The starting design was an antibody Fv set against a largely helical face of its target, a co-chaperone DjlA N-terminal domain-containing protein from Bacteroidales.

Target sequence: MLKRDFIMVQIEELGKVLAQLFDIRHDSNDGKSASLIDTLYTSLKIDKHQALTMDLETLRIKLDQGDHAGLQRMELIAKTMLEESFHNSIEARALLTKAKDILTYIQKSDQTFSLERVELIDFISNLLKD

Starting design: VH: QVQLVQSGAEVKKPGSSVKVSCKASGGTSSSLLIHWVRQAPGQGLEYLGYILDAFDETNYNEKFKGRVTITADKSTSTAYMELSSLRSEDTAVYYCARLGFSGYFSKFSYWGQGTMVTVSS VL: DVVMTQSPLSLPVTLGQPASISCRSSQSLEVFPGIYGLYWFQQRPGQSPRRLIYKASNRSSGVPDRFSGSGSGTDFTLKISRVEAEDVGVYYCMQTAHFPLTFGQGTKLEIK

This is the structural model for those sequences.
């Protein structure tokens, strides 16, 4: 119980880093965005290449880290990829595609229904049609 | 900016069906996420369901399952809500809406003008 | 279905005075750690609803800063720091954490 509360607080703090990244999305300071993105990947204990190339079940198991917070960490990764896509035109399509696949997997894996996730999937789908 | 324009008011007999249209205009989106909500005269808001046509995903409030069908036509950016086996308690204004749950694509929430459906014998 | 209970249902307020509306849910509205699927809508007389607050505390674009939202878990509040004549209408909370989406009963704000 105490371990789980601590883990959820850590995940909440990473969500605040994501909010920071979202707030500066249209800022021309790509160095600050890259630093926040690196912080997110490092804190989630996964590198971007692994996150982009793993199948979704393997990714869930890796991000679960033995504490049952795998789906929450998958959502953080997907949102990180979405934000990175605005700063990395070379990899943008791969990032958006993986983010969409991850969010869809979370939506099907049940537990917590989220219309925000449905809206994000819609948003990413429209970006991919460009 | 996107506007939602709904079809006009309808008067229906009990047992019949109604189909309300909702055309999204002013947007360039290839995906259509539309929610349907109704409001009986002098009453609060009641949720019917949504369609996300990018995944052919629909989800209906169980209270209306079997009577409500939500569809979309991507080529015309139009969503439809059909309610069958109408009863007098289905008399309401029916709204389509984009509710805007995040700060990304849909920063603004907007609703159609509403469609009054009157069910009377 | 998640029951959303608003209080009060009728809210007469003197111009320039603060107003506060409570919304309580029968289940937690946490959709992600620290993020709540709780929304506030305003419906002015004769108009469609419009969103004031998203995710419990975020003000929609074009909404005056006299409106603020707060709360967590199952207890949420909408505040208007100084009520103006244009604020007359019915206010609804809505949850998106559980399907189907459900609304509070509405709070009718009137100038007395």
């Amino acid at each position: 119980m105490l371990k789980r509360d601590f883990i959820m607080v850590q995940i909440e703090e990473l969500g605040k880093v994501l909010a920071q990244l979202f707030d500066i999305r249209h800022d021309s300071n790509d160095g600050k965005s890259a630093s926040l993105i690196d912080t997110l990947y490092t804190s989630l204990k996964i590198d971007k290449h692994q996150a982009l190339t793993m199948d979704l079940e393997t990714l869930r198991i890796k991000l679960d880290q033995g504490d049952h917070a795998g789906l929450q960490r998958m959502e953080l990764i997907a949102k990180t990829m979405l934000e990175e896509s605005f700063h990395n035109s070379i990899e943008a399509r791969a990032l958006l595609t993986k983010a969409k696949d991850i969010l869809t997997y979370i939506q099907k894996s049940d537990q917590t229904f989220s219309l925000e996730r449905v809206e994000l999937i819609d948003f990413i789908s429209n970006l991919l049609k460009d | 900016q996107v506007q939602l324009v709904q079809s006009g008011a309808e008067v229906k007999k009990p047992g019949s069906s109604v189909k309300v249209s909702c055309k999204a205009s002013g947007g360039t989106s290839s995906s259509l996420l539309i929610h349907w909500v109704r409001q009986a005269p002098g009453q609060g808001l009641e949720y019917l369901g949504y369609i996300l046509d990018a995944f052919d995903e629909t989800n209906y409030n169980e209270k209306f399952k079997g009577r409500v069908t939500i569809t979309a036509d991507k080529s015309t950016s139009t969503a439809y809500m059909e309610l069958s086996s109408l009863r007098s308690e289905d008399t309401a204004v029916y709204y389509c809406a984009r509710l805007g749950f995040s700060g990304y694509f849909s920063k603004f929430s907007y609703w159609g003008q509403g469609t009054m459906v009157t069910v009377s014998s | 279905d998640v029951v959303m209970t608003q209080s009060p249902l009728s809210l007469p307020v003197t111009l320039g005075q603060p107003a506060s509306i409570s919304c309580r849910s029968s289940q937690s509205l946490e959709v992600f750690p620290g993020i709540y699927g709780l929304y506030w809508f305003q419906q002015r007389p004769g108009q469609s609803p419009r969103r004031l607050i998203y995710k419990a505390s975020n003000r929609s674009s074009g909404v005056p800063d006299r409106f603020s939202g707060s709360g967590s878990g199952t207890d949420f509040t909408l505040k208007i720091s100084r009520v103006e004549a244009e604020d007359v209408g019915v206010y609804y909370c809505m949850q998106t954490a559980h399907f189907p989406l459900t609304f509070g009963q509405g709070t009718k704000l009137e100038i007395k």

All structures and binding effects were computed, not measured. Binder residues carry H: or L: for the heavy or light chain, target residues have no prefix, and numbering is sequential along each chain.

From CDR-H3, H:Tyr104 lay among Phe22, Leu82, Leu120 and Phe123, the backbone hydrogen-bonded to Glu119, and H:Arg98 formed a salt bridge with Asp122. CDR-H1 serines bonded to Asp122 and Asn126. CDR-H2 and CDR-L3 covered a nonpolar stretch including Phe113, Leu115 and Val118, while CDR-L1 reached Ile11 and Glu12.

## Mutant 1

L:threonine 96, which rested against Leu115 from CDR-L3, was changed to leucine. This was predicted to be harmful. Leucine still met Leu115, but H:Ser102 lost a hydrogen bond to Glu119, so the longer side chain may have disturbed the neighboring fit.

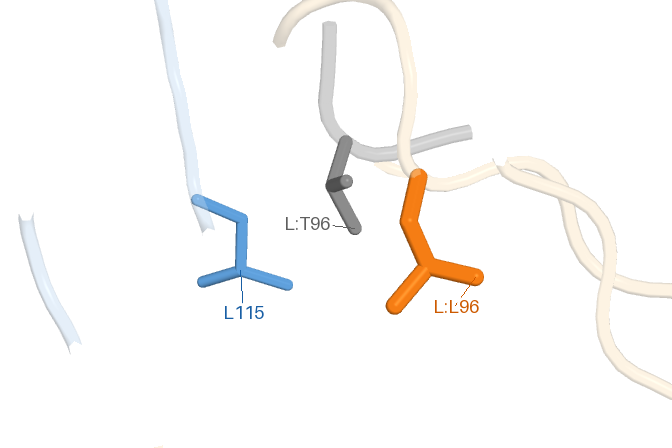
L:threonine 96 to leucine beside Leu115, with the old side chain gray, the new one orange and the target blue. Only one of the repeated predictions is pictured each time, with dashes for its possible hydrogen bonds; a bond that most other predictions lack is treated as absent in the text.

## Mutant 2

H:phenylalanine 101 to tryptophan enlarged a CDR-H3 residue that touched Leu115 and bonded to Glu119 through its backbone. The calculation had no clear preference. In a shifted pose, tryptophan lay against Glu116, Glu119 and Leu120, apparently an even trade.

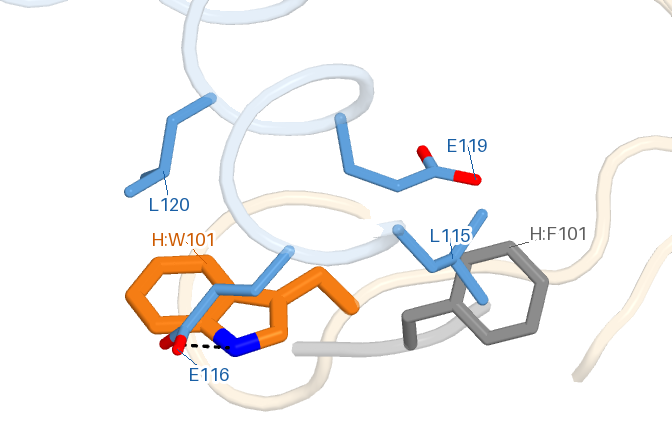
H:phenylalanine 101 to tryptophan, with Leu115, Glu116, Glu119 and Leu120.

## Mutant 3

In CDR-H1, H:serine 29, hydrogen-bonded to Asn126, was changed to alanine. The substitution was predicted to be harmless. Alanine made no lasting contact, suggesting that this bond was dispensable.

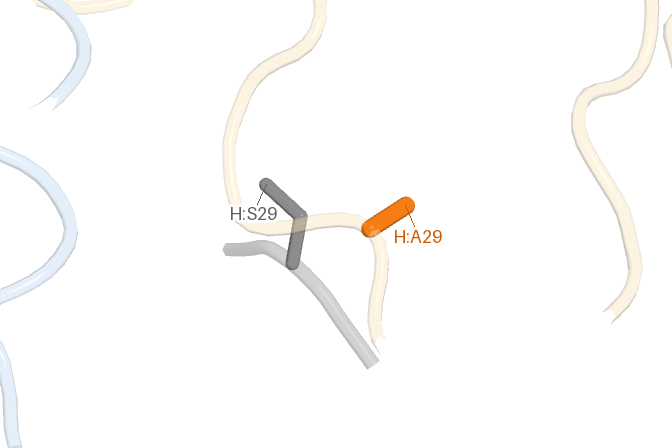
H:serine 29 to alanine, with the old binder overlaid on the new pose.

## Mutant 4

H:phenylalanine 55 to tyrosine came with L:alanine 97 to methionine. The CDR-H2 phenylalanine had touched Lys100 and Ile121, while the CDR-L3 alanine grazed Phe113. The pair was expected to hurt. Tyrosine moved to Thr104, methionine only brushed the target, and H:Tyr104 lost its Leu82 contact and a hydrogen bond to Glu83. Either substitution could have caused these potentially costly losses.

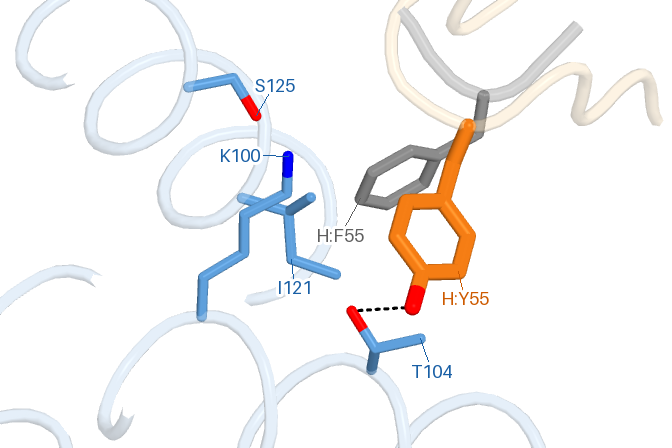
H:phenylalanine 55 to tyrosine, with Lys100, Thr104, Ile121 and Ser125.

## Mutant 5

L:threonine 96 to valine altered the residue beside Leu115 again. It was predicted to strengthen binding, and the mutant became the best design so far. Valine kept that contact as the pose shifted: H:Leu52 reached Ile121, and H:Phe55 left it for Gln107. Replacing a hydroxyl with a methyl probably suited the nonpolar Leu115 without adding leucine's bulk.

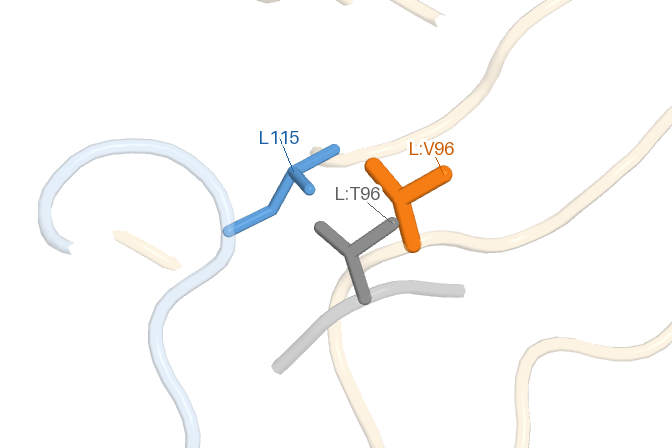
L:threonine 96 to valine beside Leu115.

## Mutant 6

On that background, L:phenylalanine 32 to tyrosine was paired with L:alanine 97 to leucine. The CDR-L1 ring had rested on Ile11 and Glu12, and the alanine skimmed Phe113. The calculation disfavored the combination. Tyrosine retained only Ile11, leucine added no firm contact, and H:Tyr104 lost His26 and Phe86. Poorer packing was plausible, though neither substitution was tested alone.

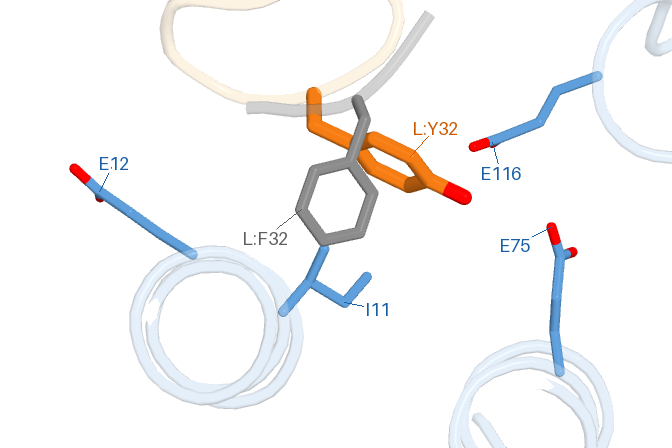
L:phenylalanine 32 to tyrosine, with Ile11, Glu12, Glu75 and Glu116.

## Mutant 7

H:serine 31 to lysine and H:phenylalanine 101 to arginine added two positive charges. The serine had bonded to Asp122 and Asn126, and the ring had covered Leu115 and Glu116. Together they were predicted to weaken binding. Lysine kept only Asn126, while arginine met Phe22 and bonded to Glu119 through its backbone. Added charge apparently could not replace the lost contacts, even on an acidic surface.

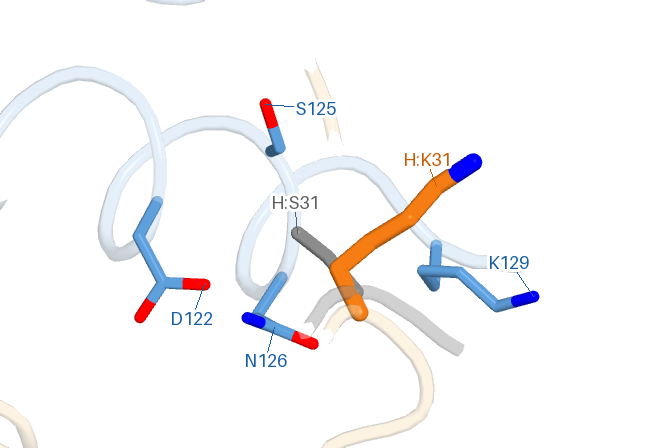
H:serine 31 to lysine, with Asp122, Ser125, Asn126 and Lys129.

## Mutant 8

L:valine 96 to isoleucine and L:phenylalanine 99 to valine changed the CDR-L3 residues facing Leu115 and Phe113, respectively. This was expected to hurt badly. No reliable pose emerged, so new contacts could not be read. Crowding at L:96 and loss of the ring at L:99 were both possible causes.

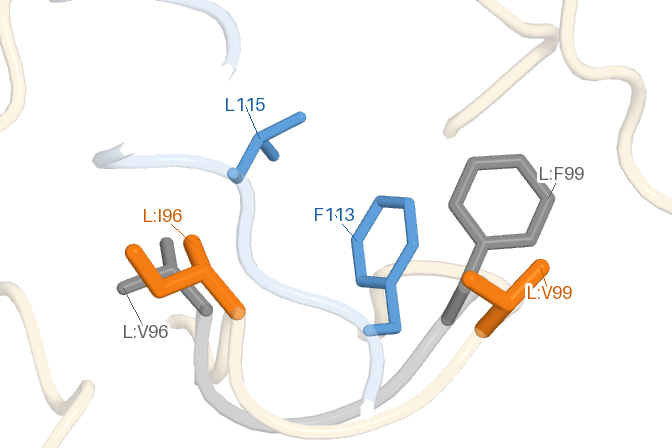
L:valine 96 to isoleucine and L:phenylalanine 99 to valine, with Phe113 and Leu115.

## Mutant 9

H:phenylalanine 105 to serine removed a CDR-H3 ring lying against Phe22, Leu120 and Phe123. The predicted effect was neutral, and the best design so far stood. Serine hydrogen-bonded to Glu119 and H:Tyr104 picked up Leu120, which may have offset the missing ring.

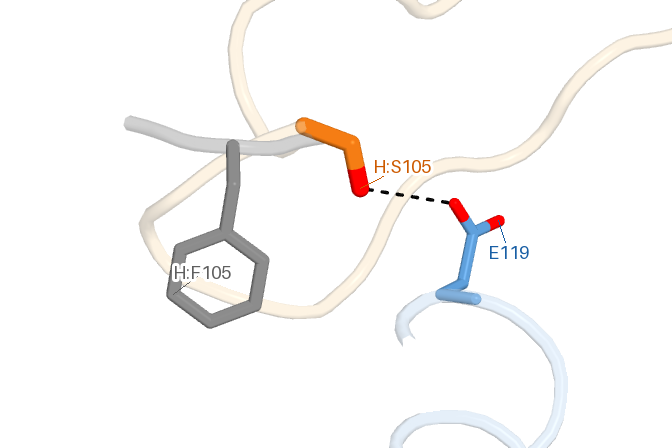
H:phenylalanine 105 to serine near Glu119, with the old binder overlaid on the new pose.

## Mutant 10

H:threonine 28, a CDR-H1 residue without a consistent target contact, was changed to glutamate. This was expected neither to help nor to hurt. Glutamate only brushed Asn126 and Lys129, probably too lightly for its charge to matter.

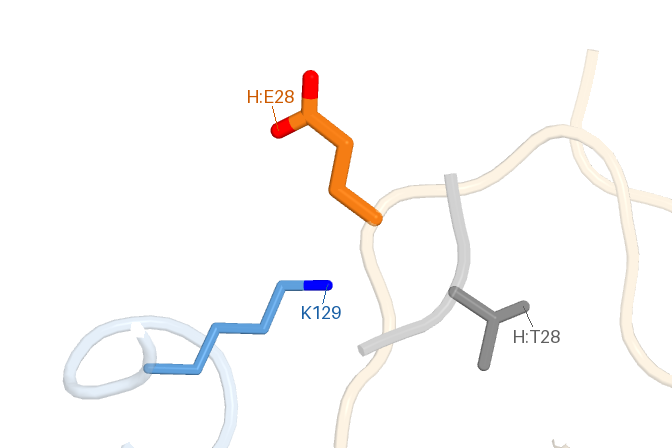
H:threonine 28 to glutamate near Lys129.

## Mutant 11

L:proline 33 to valine replaced a CDR-L1 residue touching Glu12. Predicted binding hardly changed. Valine met both Met8 and Glu12, so one small nonpolar side chain seemed to serve as well as another.

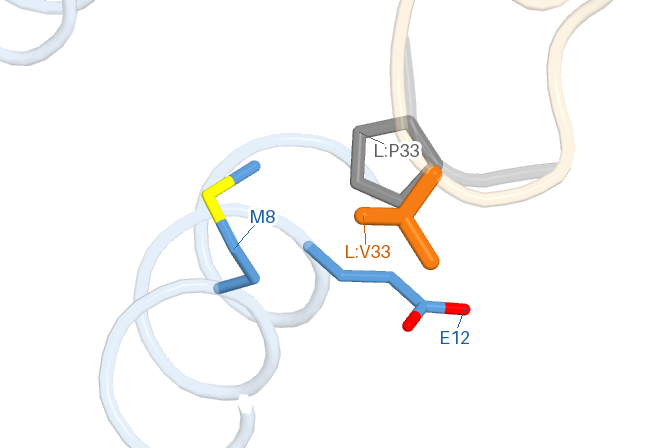
L:proline 33 to valine, with Met8 and Glu12.

## Mutant 12

H:phenylalanine 55, by now lying against Thr104, Gln107 and Lys108, was changed to isoleucine. The calculation favored this substitution, and it joined L:Val96 in the best design so far. Isoleucine settled on Ile121, and the H:Ser30 backbone gained a bond to Asn126. A compact aliphatic group on a nonpolar partner probably fitted better than a ring among polar ones.

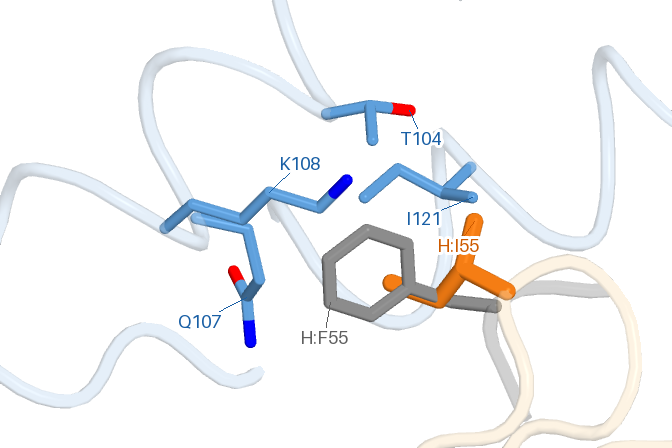
H:phenylalanine 55 to isoleucine, with Thr104, Gln107, Lys108 and Ile121.

## Mutant 13

Nearby in CDR-H2, H:leucine 52 to phenylalanine enlarged a side chain contacting Val118, Ile121 and Asp122. It was predicted to weaken binding greatly. The ring kept those partners, but H:Ser30 and H:Ser31 lost their backbone bonds to Asn126. Its bulk may have pushed CDR-H1 away, outweighing a new salt bridge from H:Arg98 to Glu119.

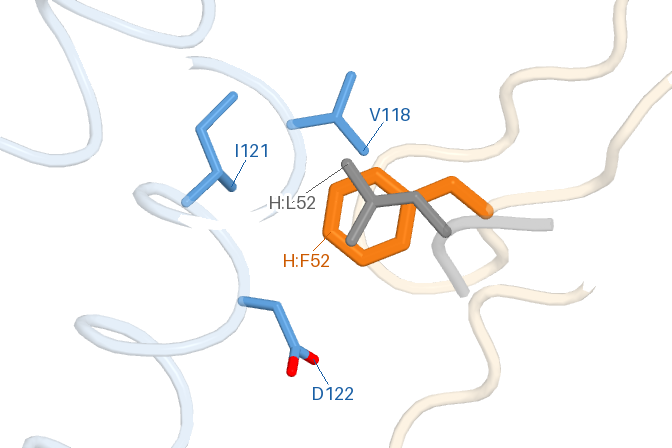
H:leucine 52 to phenylalanine, with Val118, Ile121 and Asp122.

## Mutant 14

L:proline 33 to glutamate accompanied L:tyrosine 39 to valine in CDR-L1. The proline had touched Met8 and Glu12, and the tyrosine just reached Leu115. The pair was predicted to be harmless but brought no gain. Glutamate kept both contacts despite Glu12's like charge, and valine lost touch with the target. Both positions appeared tolerant.

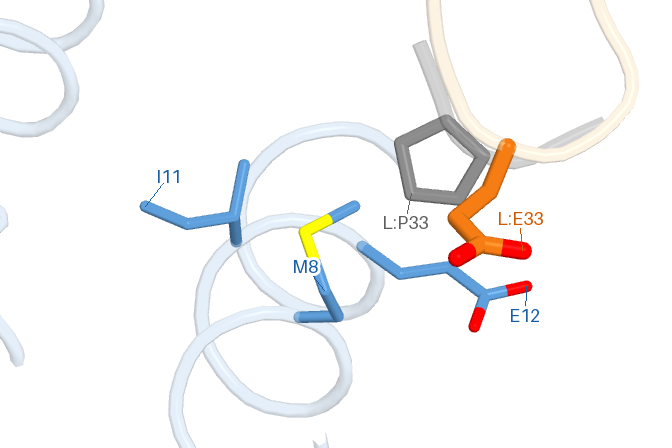
L:proline 33 to glutamate, with Met8, Ile11 and Glu12.

## Mutant 15

L:alanine 97, at the edge of Phe113, was changed to valine. The calculation was indifferent, and alanine stayed. Valine likewise only grazed Phe113, suggesting little to gain here, and new heavy-chain bonds to Asn126 and Glu119 brought no evident benefit.

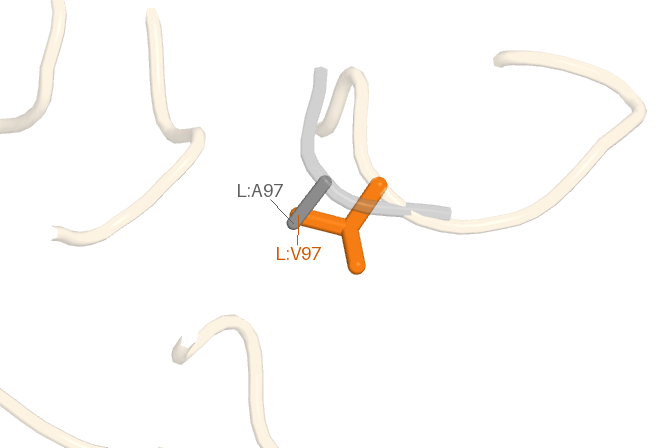
L:alanine 97 to valine.

## Mutant 16

H:serine 29 to leucine was combined with H:phenylalanine 105 to serine. The old serine had bonded to Asn126, and the ring had touched Phe22, Leu82 and Phe123. The pair was predicted to be helpful, and both were kept. H:Leu29 only skimmed Asn126, but H:Ser105 bonded to Glu119, H:Tyr104 gained Leu120, and the H:Leu33 backbone bonded to Asp122. These contacts may explain the gain, yet H:Ser105 alone had been neutral on an earlier background, so neither substitution could take sole credit.

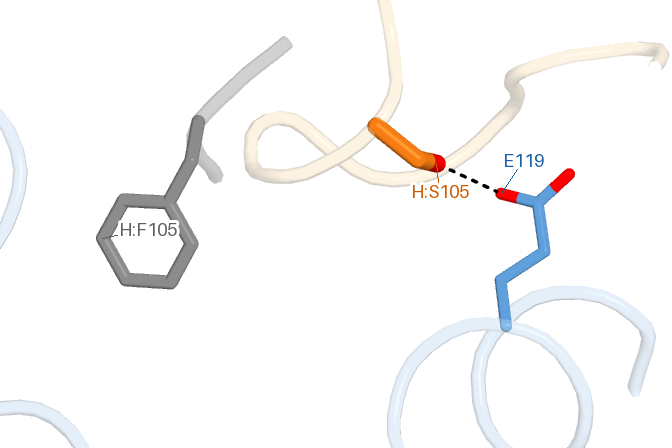
H:phenylalanine 105 to serine beside Glu119, with the old binder superimposed on the new pose.

## What the target wanted

That last mutant was the best overall. It carried L:Val96, H:Ile55, H:Leu29 and H:Ser105, and the calculation strongly favored it over the start.

Final design: VH: QVQLVQSGAEVKKPGSSVKVSCKASGGTLSSLLIHWVRQAPGQGLEYLGYILDAIDETNYNEKFKGRVTITADKSTSTAYMELSSLRSEDTAVYYCARLGFSGYSSKFSYWGQGTMVTVSS VL: DVVMTQSPLSLPVTLGQPASISCRSSQSLEVFPGIYGLYWFQQRPGQSPRRLIYKASNRSSGVPDRFSGSGSGTDFTLKISRVEAEDVGVYYCMQVAHFPLTFGQGTKLEIK

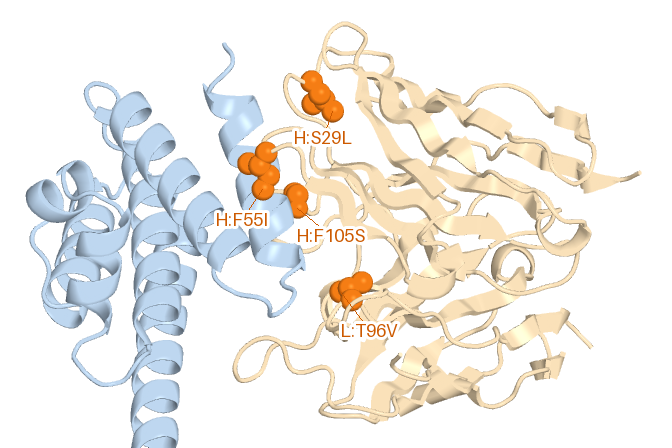
The final complex, with the target pale blue, the binder pale orange and side chains differing from the start as orange spheres.

The predictions favored closely sized nonpolar side chains along the stretch from Phe113 to Ile121: valine at L:96 against Leu115, leucine at H:52 against Val118, and isoleucine at H:55 against Ile121. The favored design also kept aromatic rings, with L:Phe99 on Phe113, H:Phe101 on Leu115, L:Phe32 on Ile11 and H:Tyr104 among Phe22, Leu82 and Phe123, although the tyrosine was never varied.

On the polar side, it met Glu119 with the CDR-H3 backbone and a small hydroxyl side chain at H:105, Asp122 with H:Ser31 and H:Arg98, and Asn126 with the CDR-H1 backbone. H:28, H:29 and L:33 tolerated the replacements tried.

The predictions disfavored extra bulk, especially phenylalanine at H:52 and also leucine at L:96. With blame less certain, they disfavored the paired positive charges at H:31 and H:101, tyrosine at H:55 or L:32 alongside a larger L:97, and, most strongly among the pairs, enlarging L:96 while removing the ring at L:99.